Side-chain replacements in an antibody Fv modelled against flagellar FliJ

The target is the flagellar FliJ protein: MNRFQRLVELRQIREETAANALARVQGRIQKTQEEIVGLDRETEAESRAAKENLASGCLLPPKMYEDFFRGQVWRRRRLEERKSRLQVEAQVARQAWFEARTLLQQAEKLALKDDAARKVEARRKEGKELDMAGILGASHSRL

The starting Fv, with its heavy chain (HC) and light chain (LC) each numbered sequentially, is: VH: QVQLQESGPGLVKPSETLSLTCTVSGYSINSPYHWNWIRQPFGKGLEWMGYIFYGGSTYFNPSLKNRVTISRDTSKNQFSLKLSSVTAADTAVYYCAREDSLDDALYWGQGTTVTVSS VL: DIQMTQSPSSLSASVGDRVTITCRASQDIKSYLNWYQQKPGKAPKLLIYYADKLESGVPSRFSGSGSGTDYTFTISSLQPEDIATYFCQQAYGGPITFGGGTKLEIK

Predicted starting complex, target first:
């Protein structure tokens, strides 16, 4: 095993762990955004129902609609604050992932550099063996 | 470790303003959390009073009829509660709590008892 | 406001028994429900979050389940140190609200 391959393996685990942590926070952000969209759809649907009832002469208590819409504003605000908190957590997780990825890339460069140096040395040895075999073969043929 | 410690007077006279402070250690008050006040009258359930968001915005329980103010002092890593026009009904154990951004769970301080009496 | 109805208000059980506590929300809270343990004279301690997820360091005998409006907290094998009052808390929206609590005692 290349002397840097163990380092690459360790840093791959750390990079993967950081990537999974980031993905988890991103999943929570997406779920929260989906809840906001669902809440907005519910609010729009109830707003349309209220308009239709008024136009048809169906009088529902105005207080009931006011209480509903006030509750939707409250719920929406809390979901937005949650998303904002999660976005800060995502920034921290993204930075941690970027740092782990950078360390992995450095280890990979060292492993490639060491592997290239070994290949150069192996080709030098192979060339010397081929030259020696050619010399021996040429000598053998003349004689 | 994150720790929350309530402090303030244990006795407050009726009609006066109850004032409590929560000292936060282990985390900055500017961390992206909700910083809550919750109370528990003896033999009764828990009542959420309000929070301050790390950016400074506040939100209060409507049942407290605008008697609540929550503020923060970032230089001391503290946030504070003021409850105006207190009565005997405000006698309770008062808790500060940090609300975690991932699970919306509360992580509670040790609590401080406030008695409202003449 | 989202009202949380918790039952029973008190419960007595023997060591080793399975204990079940329920909370019902007045509307769908989409599994944003937490369970806390409060020992006498102490602050509540988080046990379960998001209906069924165990907080770090909490023994595996504690569990939660449910969705929508109906949620259940279970202690699979009651231990003497589990004497406490247990509360649910909704975290979905509106003002934060709590269940009325369940006082758990050992027979």

All structures and effects described here come from computational prediction and assessment of the binding interface, and none has been measured.

The first step pairs HC L102R with LC Y32F, a change predicted to hurt binding relative to the template, the best design so far. In the template, HC L102 packs against target L86 and hydrogen bonds to target R28 through the backbone, while LC Y32 hydrogen bonds to target E35 and R82. The variant cannot be placed reliably, but the missing tyrosine hydroxyl and a new positive charge among the target's arginines are both plausible costs.

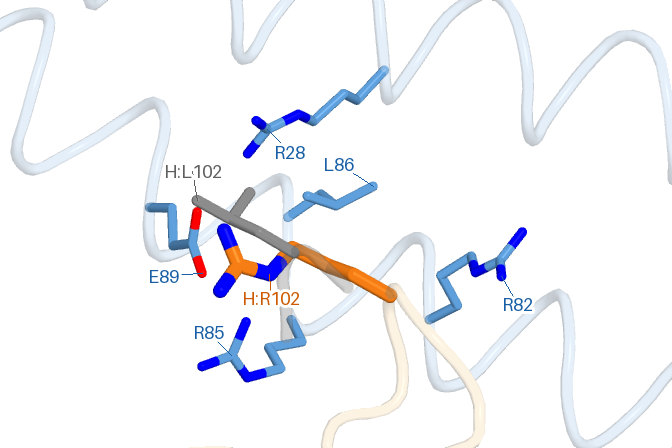
HC L102R beside target R28 and L86, with the old side chain in gray, the new one in orange and target residues in blue. Throughout, dashed lines are the polar contacts of just the one model drawn; some don't hold up in repeat predictions, and the text doesn't count them.

Upon HC H34E, HC Y59D and LC P95M, modelling suggests that the binder loses affinity. HC H34 originally hydrogen bonds to target E81 and R85, HC Y59 lies against target W74 and R77, and LC P95 only grazes that tryptophan. The new contacts are uncertain, although a glutamate facing target E81 could turn a hydrogen bond into repulsion.

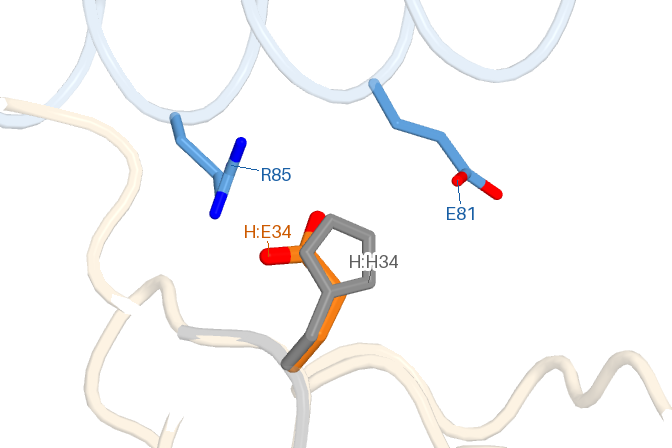
HC H34E, overlaid on the template's pose, with target E81 and R85.

After LC Y50H and LC P95V, the predicted affinity is much lower. LC Y50 hydrogen bonds to target K31, which a shorter histidine may not reach, and LC P95 may shape the third LC loop despite making little contact itself. No dependable structure is available to separate these possibilities.

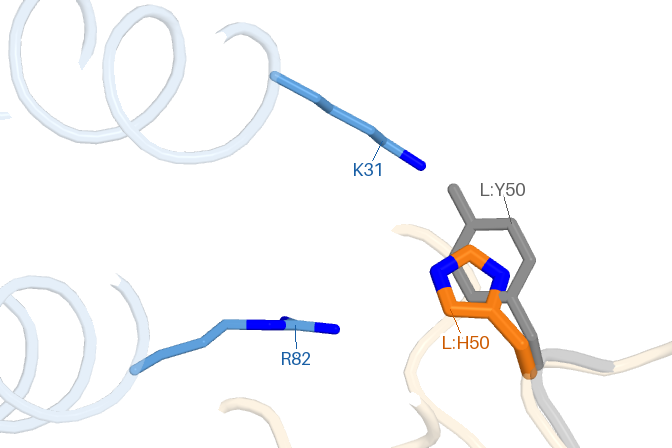
LC Y50H, superimposed on the template's pose, near target K31 and R82.

The variant carrying HC D104L, LC Y32H and LC G94L falls far short of the template in computed binding. Its placement is unresolved, but the replacements disturb partners of target R82: leucine cannot keep the salt bridge made by HC D104, and histidine may not reproduce the hydrogen bonding and packing of LC Y32. LC G94L also adds bulk where glycine only brushes target W74.

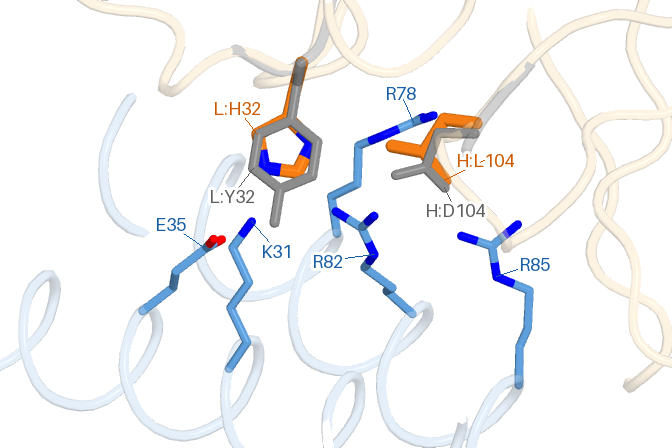
LC Y32H and HC D104L, laid onto the template's pose, with target E35, R78 and R82.

Combining HC S101V, HC L102F and LC P95I is predicted to hurt binding severely. HC S101 and L102 rest on target R85 and L86, respectively, and larger side chains may crowd the third HC loop against this helix. The LC proline near target W74 is also lost again, and without a trustworthy pose the cause remains open.

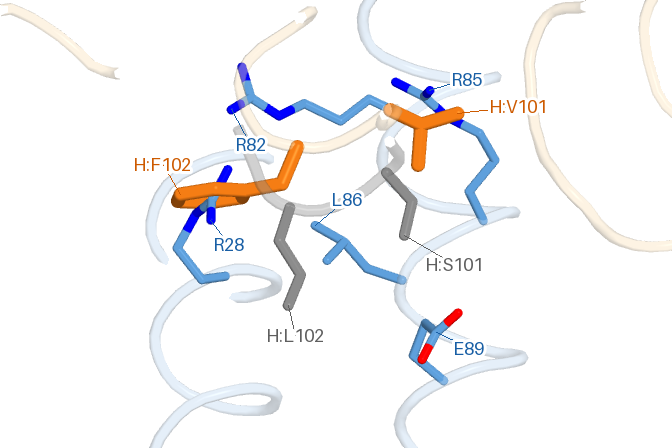
HC L102F and HC S101V, overlaid on the template's pose, near target R28, R85 and L86.

Modelling suggests that the binder loses affinity upon HC Y33N and LC Y92L. HC Y33 has only marginal contact with target R85, whereas LC Y92 packs against target R75. An aromatic ring offers arginine a flat face that leucine lacks, which could explain the decline, although the variant's own contacts are undetermined.

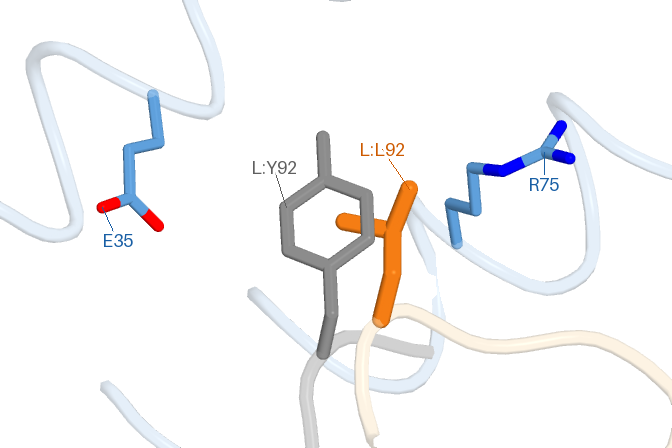
LC Y92L with target E35 and R75.

After LC G93E and LC P95M, the affinity is expected to be much lower. Both original residues contact the target only lightly, LC G93 at target R75 and R78 and LC P95 at target W74, and the variant has no reliable pose. The contacts therefore do not explain the result; replacing a glycine and a proline may instead alter the loop's conformation.

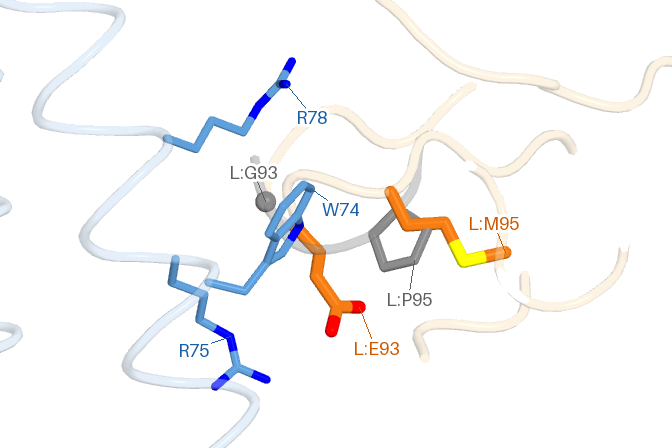
LC G93E and LC P95M near target W74, R75 and R78.

The modelled binding of the HC L102V and LC I96L variant roughly parallels that of the template, which is retained. Valine keeps the packing with target L86 and packs against target R28 in place of the backbone hydrogen bond. LC L96 merely skims target W74 and R78, but HC Y51 takes up packing on that arginine, perhaps compensating for the isoleucine. Among the contacts lost elsewhere is the hydrogen bond from LC Y50 to target K31, which thus appears dispensable.

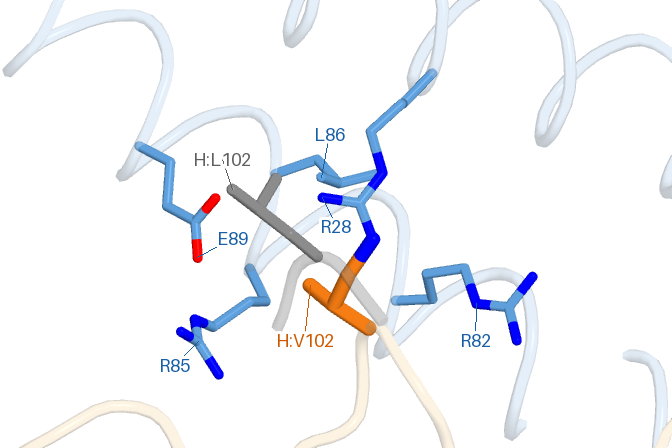
HC L102V with target R28 and L86.

The LC G94K and LC I96E change is predicted to hurt binding greatly. It puts charges where glycine lies near target W74 and isoleucine packs against target R78. Glutamate might seem a good partner for arginine, but partly burying a charge is costly unless the geometry permits a salt bridge. With no credible pose for the variant, this remains conjecture.

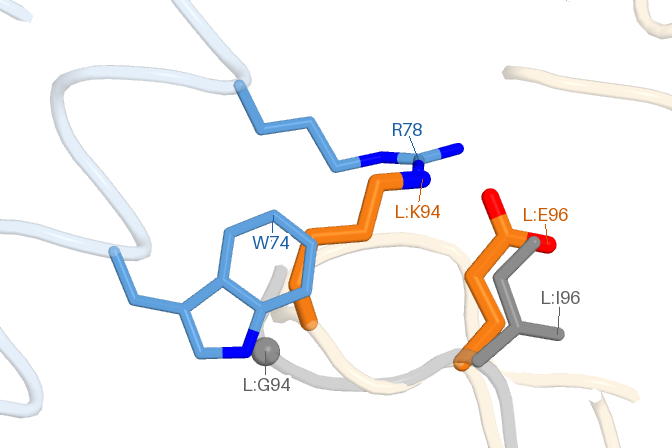
LC G94K and LC I96E, superimposed on the template's pose, with target W74 and R78.

Upon HC D104R and LC Y50I, modelling points to a large loss of affinity. The former reverses the charge that pairs with target R82, and the latter removes the hydroxyl available to target K31. Although the new arrangement is uncertain, the result agrees with the step containing HC D104L in suggesting that this position needs an acid.

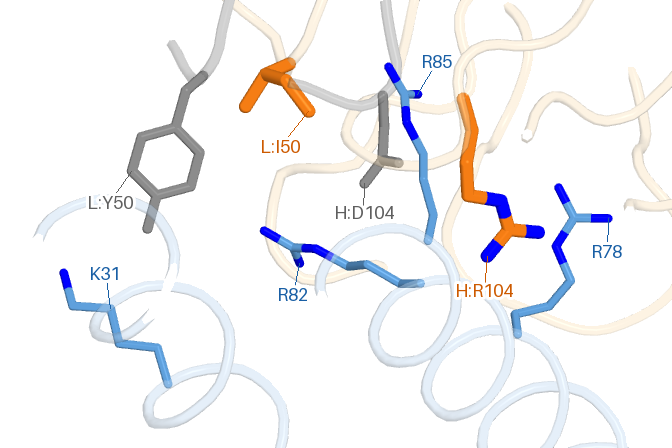
HC D104R and LC Y50I near target K31, R78 and R82.

After HC F53N and LC P95K, the computed affinity is lower. HC F53 lies across target E81 and R85, whose methylene groups offer a surface that a small polar asparagine would probably cover poorly. The lysine replacing proline near target W74 may contribute as well, and neither new side chain can be located with confidence.

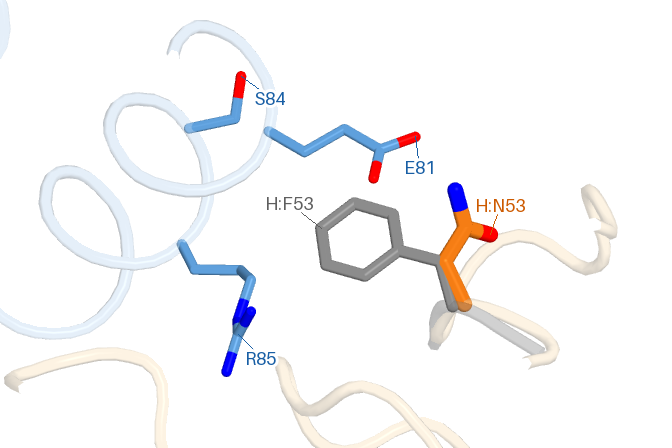
HC F53N beside target E81, S84 and R85.

The variant with HC F53T, HC T58A and LC P95S underperforms the template in predicted binding. HC T58 hydrogen bonds to target R77 through the backbone, which alanine could in principle preserve, though the model is too uncertain to tell. As in the preceding step, the ring over target E81 and R85 and the LC proline disappear together, so their effects cannot be separated.

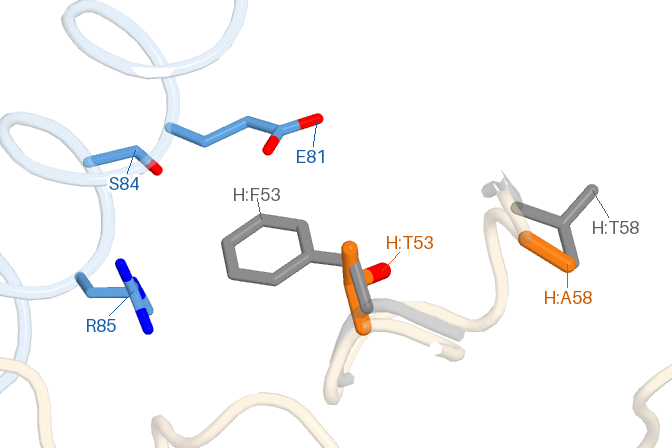
HC F53T and HC T58A with target E81, S84 and R85.

The HC G55D, HC Y59A and HC S101A change is predicted to help binding greatly, and this variant becomes the template. HC position 55 has no stable target contact before or after, and HC A59 gives up the tyrosine's packing against target W74 and R77. Where HC S101 rests on target R85, alanine packs against target E81 and makes a backbone hydrogen bond to target R82.

The binder also shifts on the target. HC Y51 now packs against target W74, while target R75 gains a salt bridge from HC D104 and packing from LC Y32. In exchange, LC Y32 leaves target R82, and LC Y50 loses its hydrogen bond to target K31. The smaller side chains may allow the Fv to settle into a better position, but no single replacement can be credited.

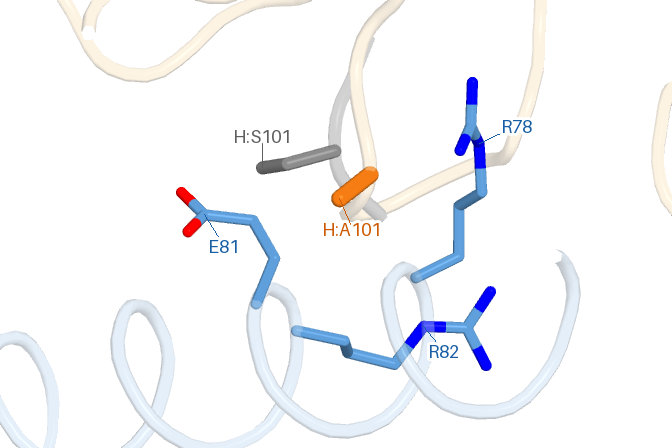
HC S101A, with the previous binder laid onto the new pose, near target R78, E81 and R82.

Modelling suggests that, upon HC H34A and HC F53K, the binder loses much of its affinity. In the new template, HC H34 packs against target R78 and HC F53 against target E81. The variant yields no dependable pose, but any attraction between lysine and that glutamate seems insufficient to offset the removal of both rings.

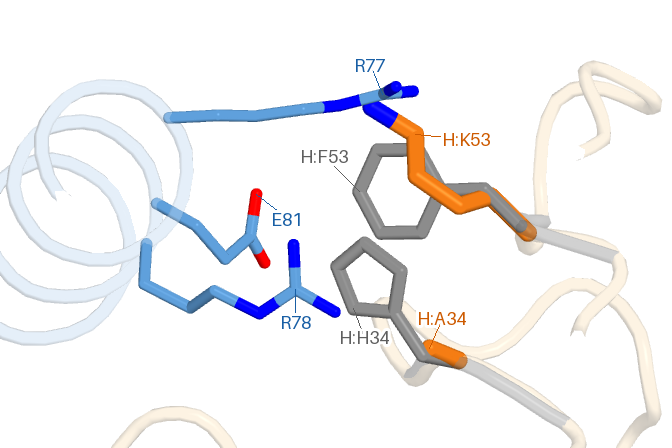
HC F53K and HC H34A, overlaid on the template's pose, with target R77, R78 and E81.

After HC D104E and LC G94P, the predicted affinity is about the same, and the template stands. The longer acid keeps the salt bridges to target R75 and R82 and also reaches target R78, while proline turns a glancing contact with target W74 into packing. LC Y32 gains hydrogen bonds to target R75 and R82. Losses elsewhere may cancel these gains: the hydrogen bonds from HC Y51 to target R77 and from LC Y92 to target Q72 disappear, as does the packing of LC I96 against target W74.

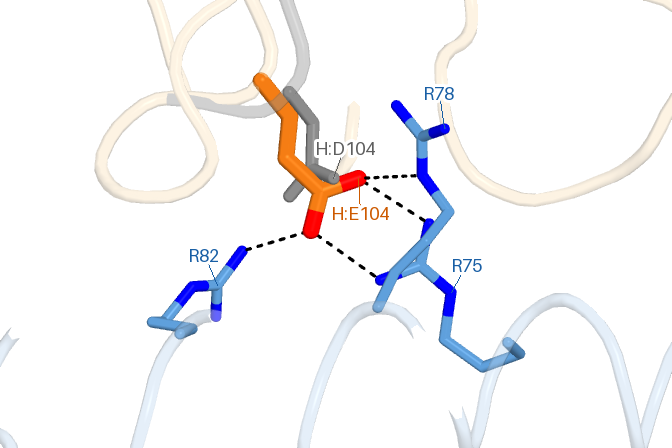
HC D104E among target R75, R78 and R82.

The LC S31K and LC Y92F variant outperforms the template in modelled binding and takes its place. Phenylalanine loses the tyrosine's hydrogen bond to target Q72, but keeps the packing and backbone hydrogen bond with target R75 and adds packing against target G71. LC I96 no longer packs against target W74. The ring at LC position 92 thus seems to matter more than its hydroxyl. Neither serine nor lysine at LC position 31 contacts the target consistently, although a longer-range electrostatic contribution cannot be excluded.

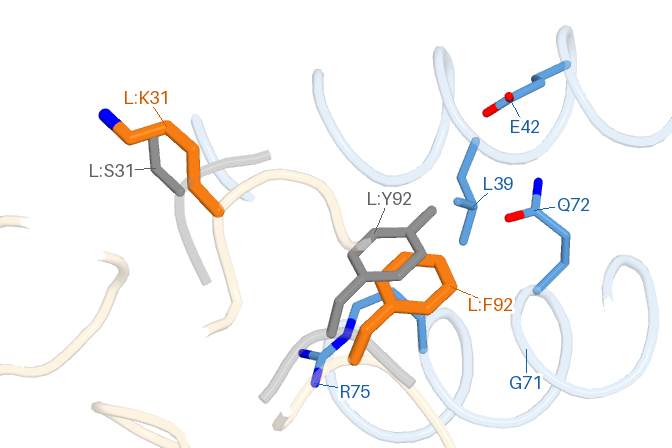
LC Y92F and LC S31K with target E42, G71, Q72 and R75.

Introducing HC F53Y, HC D100G and LC G93Q is predicted to hurt binding severely. Glycine cannot maintain the salt bridge from HC D100 to target R85 and may loosen the loop. The other replacements add a hydroxyl to the ring lying on target E81 and a side chain where LC G93 grazes target W74. Any of these could be responsible, since the variant's contacts cannot be established.

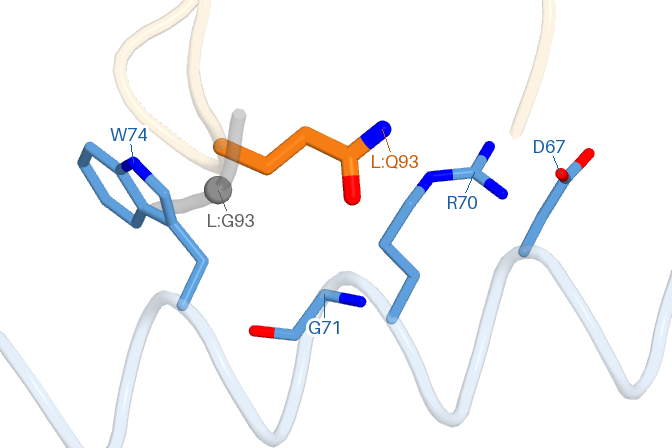
LC G93Q near target D67, R70, G71 and W74.

The best design overall carries HC G55D, Y59A and S101A together with LC S31K and Y92F. It is predicted to bind far better than the starting Fv, and its interface is modelled with moderate confidence.

Its sequence is: VH: QVQLQESGPGLVKPSETLSLTCTVSGYSINSPYHWNWIRQPFGKGLEWMGYIFYDGSTAFNPSLKNRVTISRDTSKNQFSLKLSSVTAADTAVYYCAREDALDDALYWGQGTTVTVSS VL: DIQMTQSPSSLSASVGDRVTITCRASQDIKKYLNWYQQKPGKAPKLLIYYADKLESGVPSRFSGSGSGTDYTFTISSLQPEDIATYFCQQAFGGPITFGGGTKLEIK

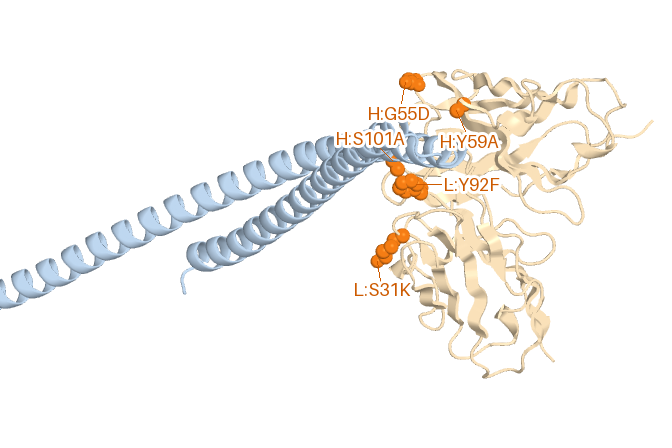
The whole final complex, with the target in pale blue, the binder in pale orange and side chains that differ from the start as orange spheres.

Against this arginine-rich helical surface, the predictions favor acids in the third HC loop: HC E99 pairs with target R78, HC D100 with target R85, and HC D104 with target R75 and R82. Glutamate also appears acceptable at HC position 104. Rings surround these salt bridges, with HC H34 on target R78, HC F53 on target E81, HC W48 and Y51 on target W74, and LC Y32 and F92 on target R75. The target's acids E35 and E42 are met by LC Y32 and K30, respectively. Small side chains are favored at HC positions 59 and 101, at least alongside HC D55, and moderately sized aliphatic ones suit HC position 102 and LC position 96.

The predictions disfavor removing or reversing the HC loop's negative charges, giving up the rings at HC positions 34 and 53 or LC positions 32 and 92, and placing arginine or phenylalanine at HC position 102. Proximity to arginine does not by itself justify a new acid, since the variants with glutamate at HC position 34 or LC positions 93 or 96 all fare worse. LC Y50, G93 and P95 also seem best retained, although they contribute little direct contact in the final model. Because every step combines replacements, these preferences are inferences, but together they favor a binder that meets the target's arginines with well-placed acids and aromatic faces while avoiding extra bulk in the third HC loop.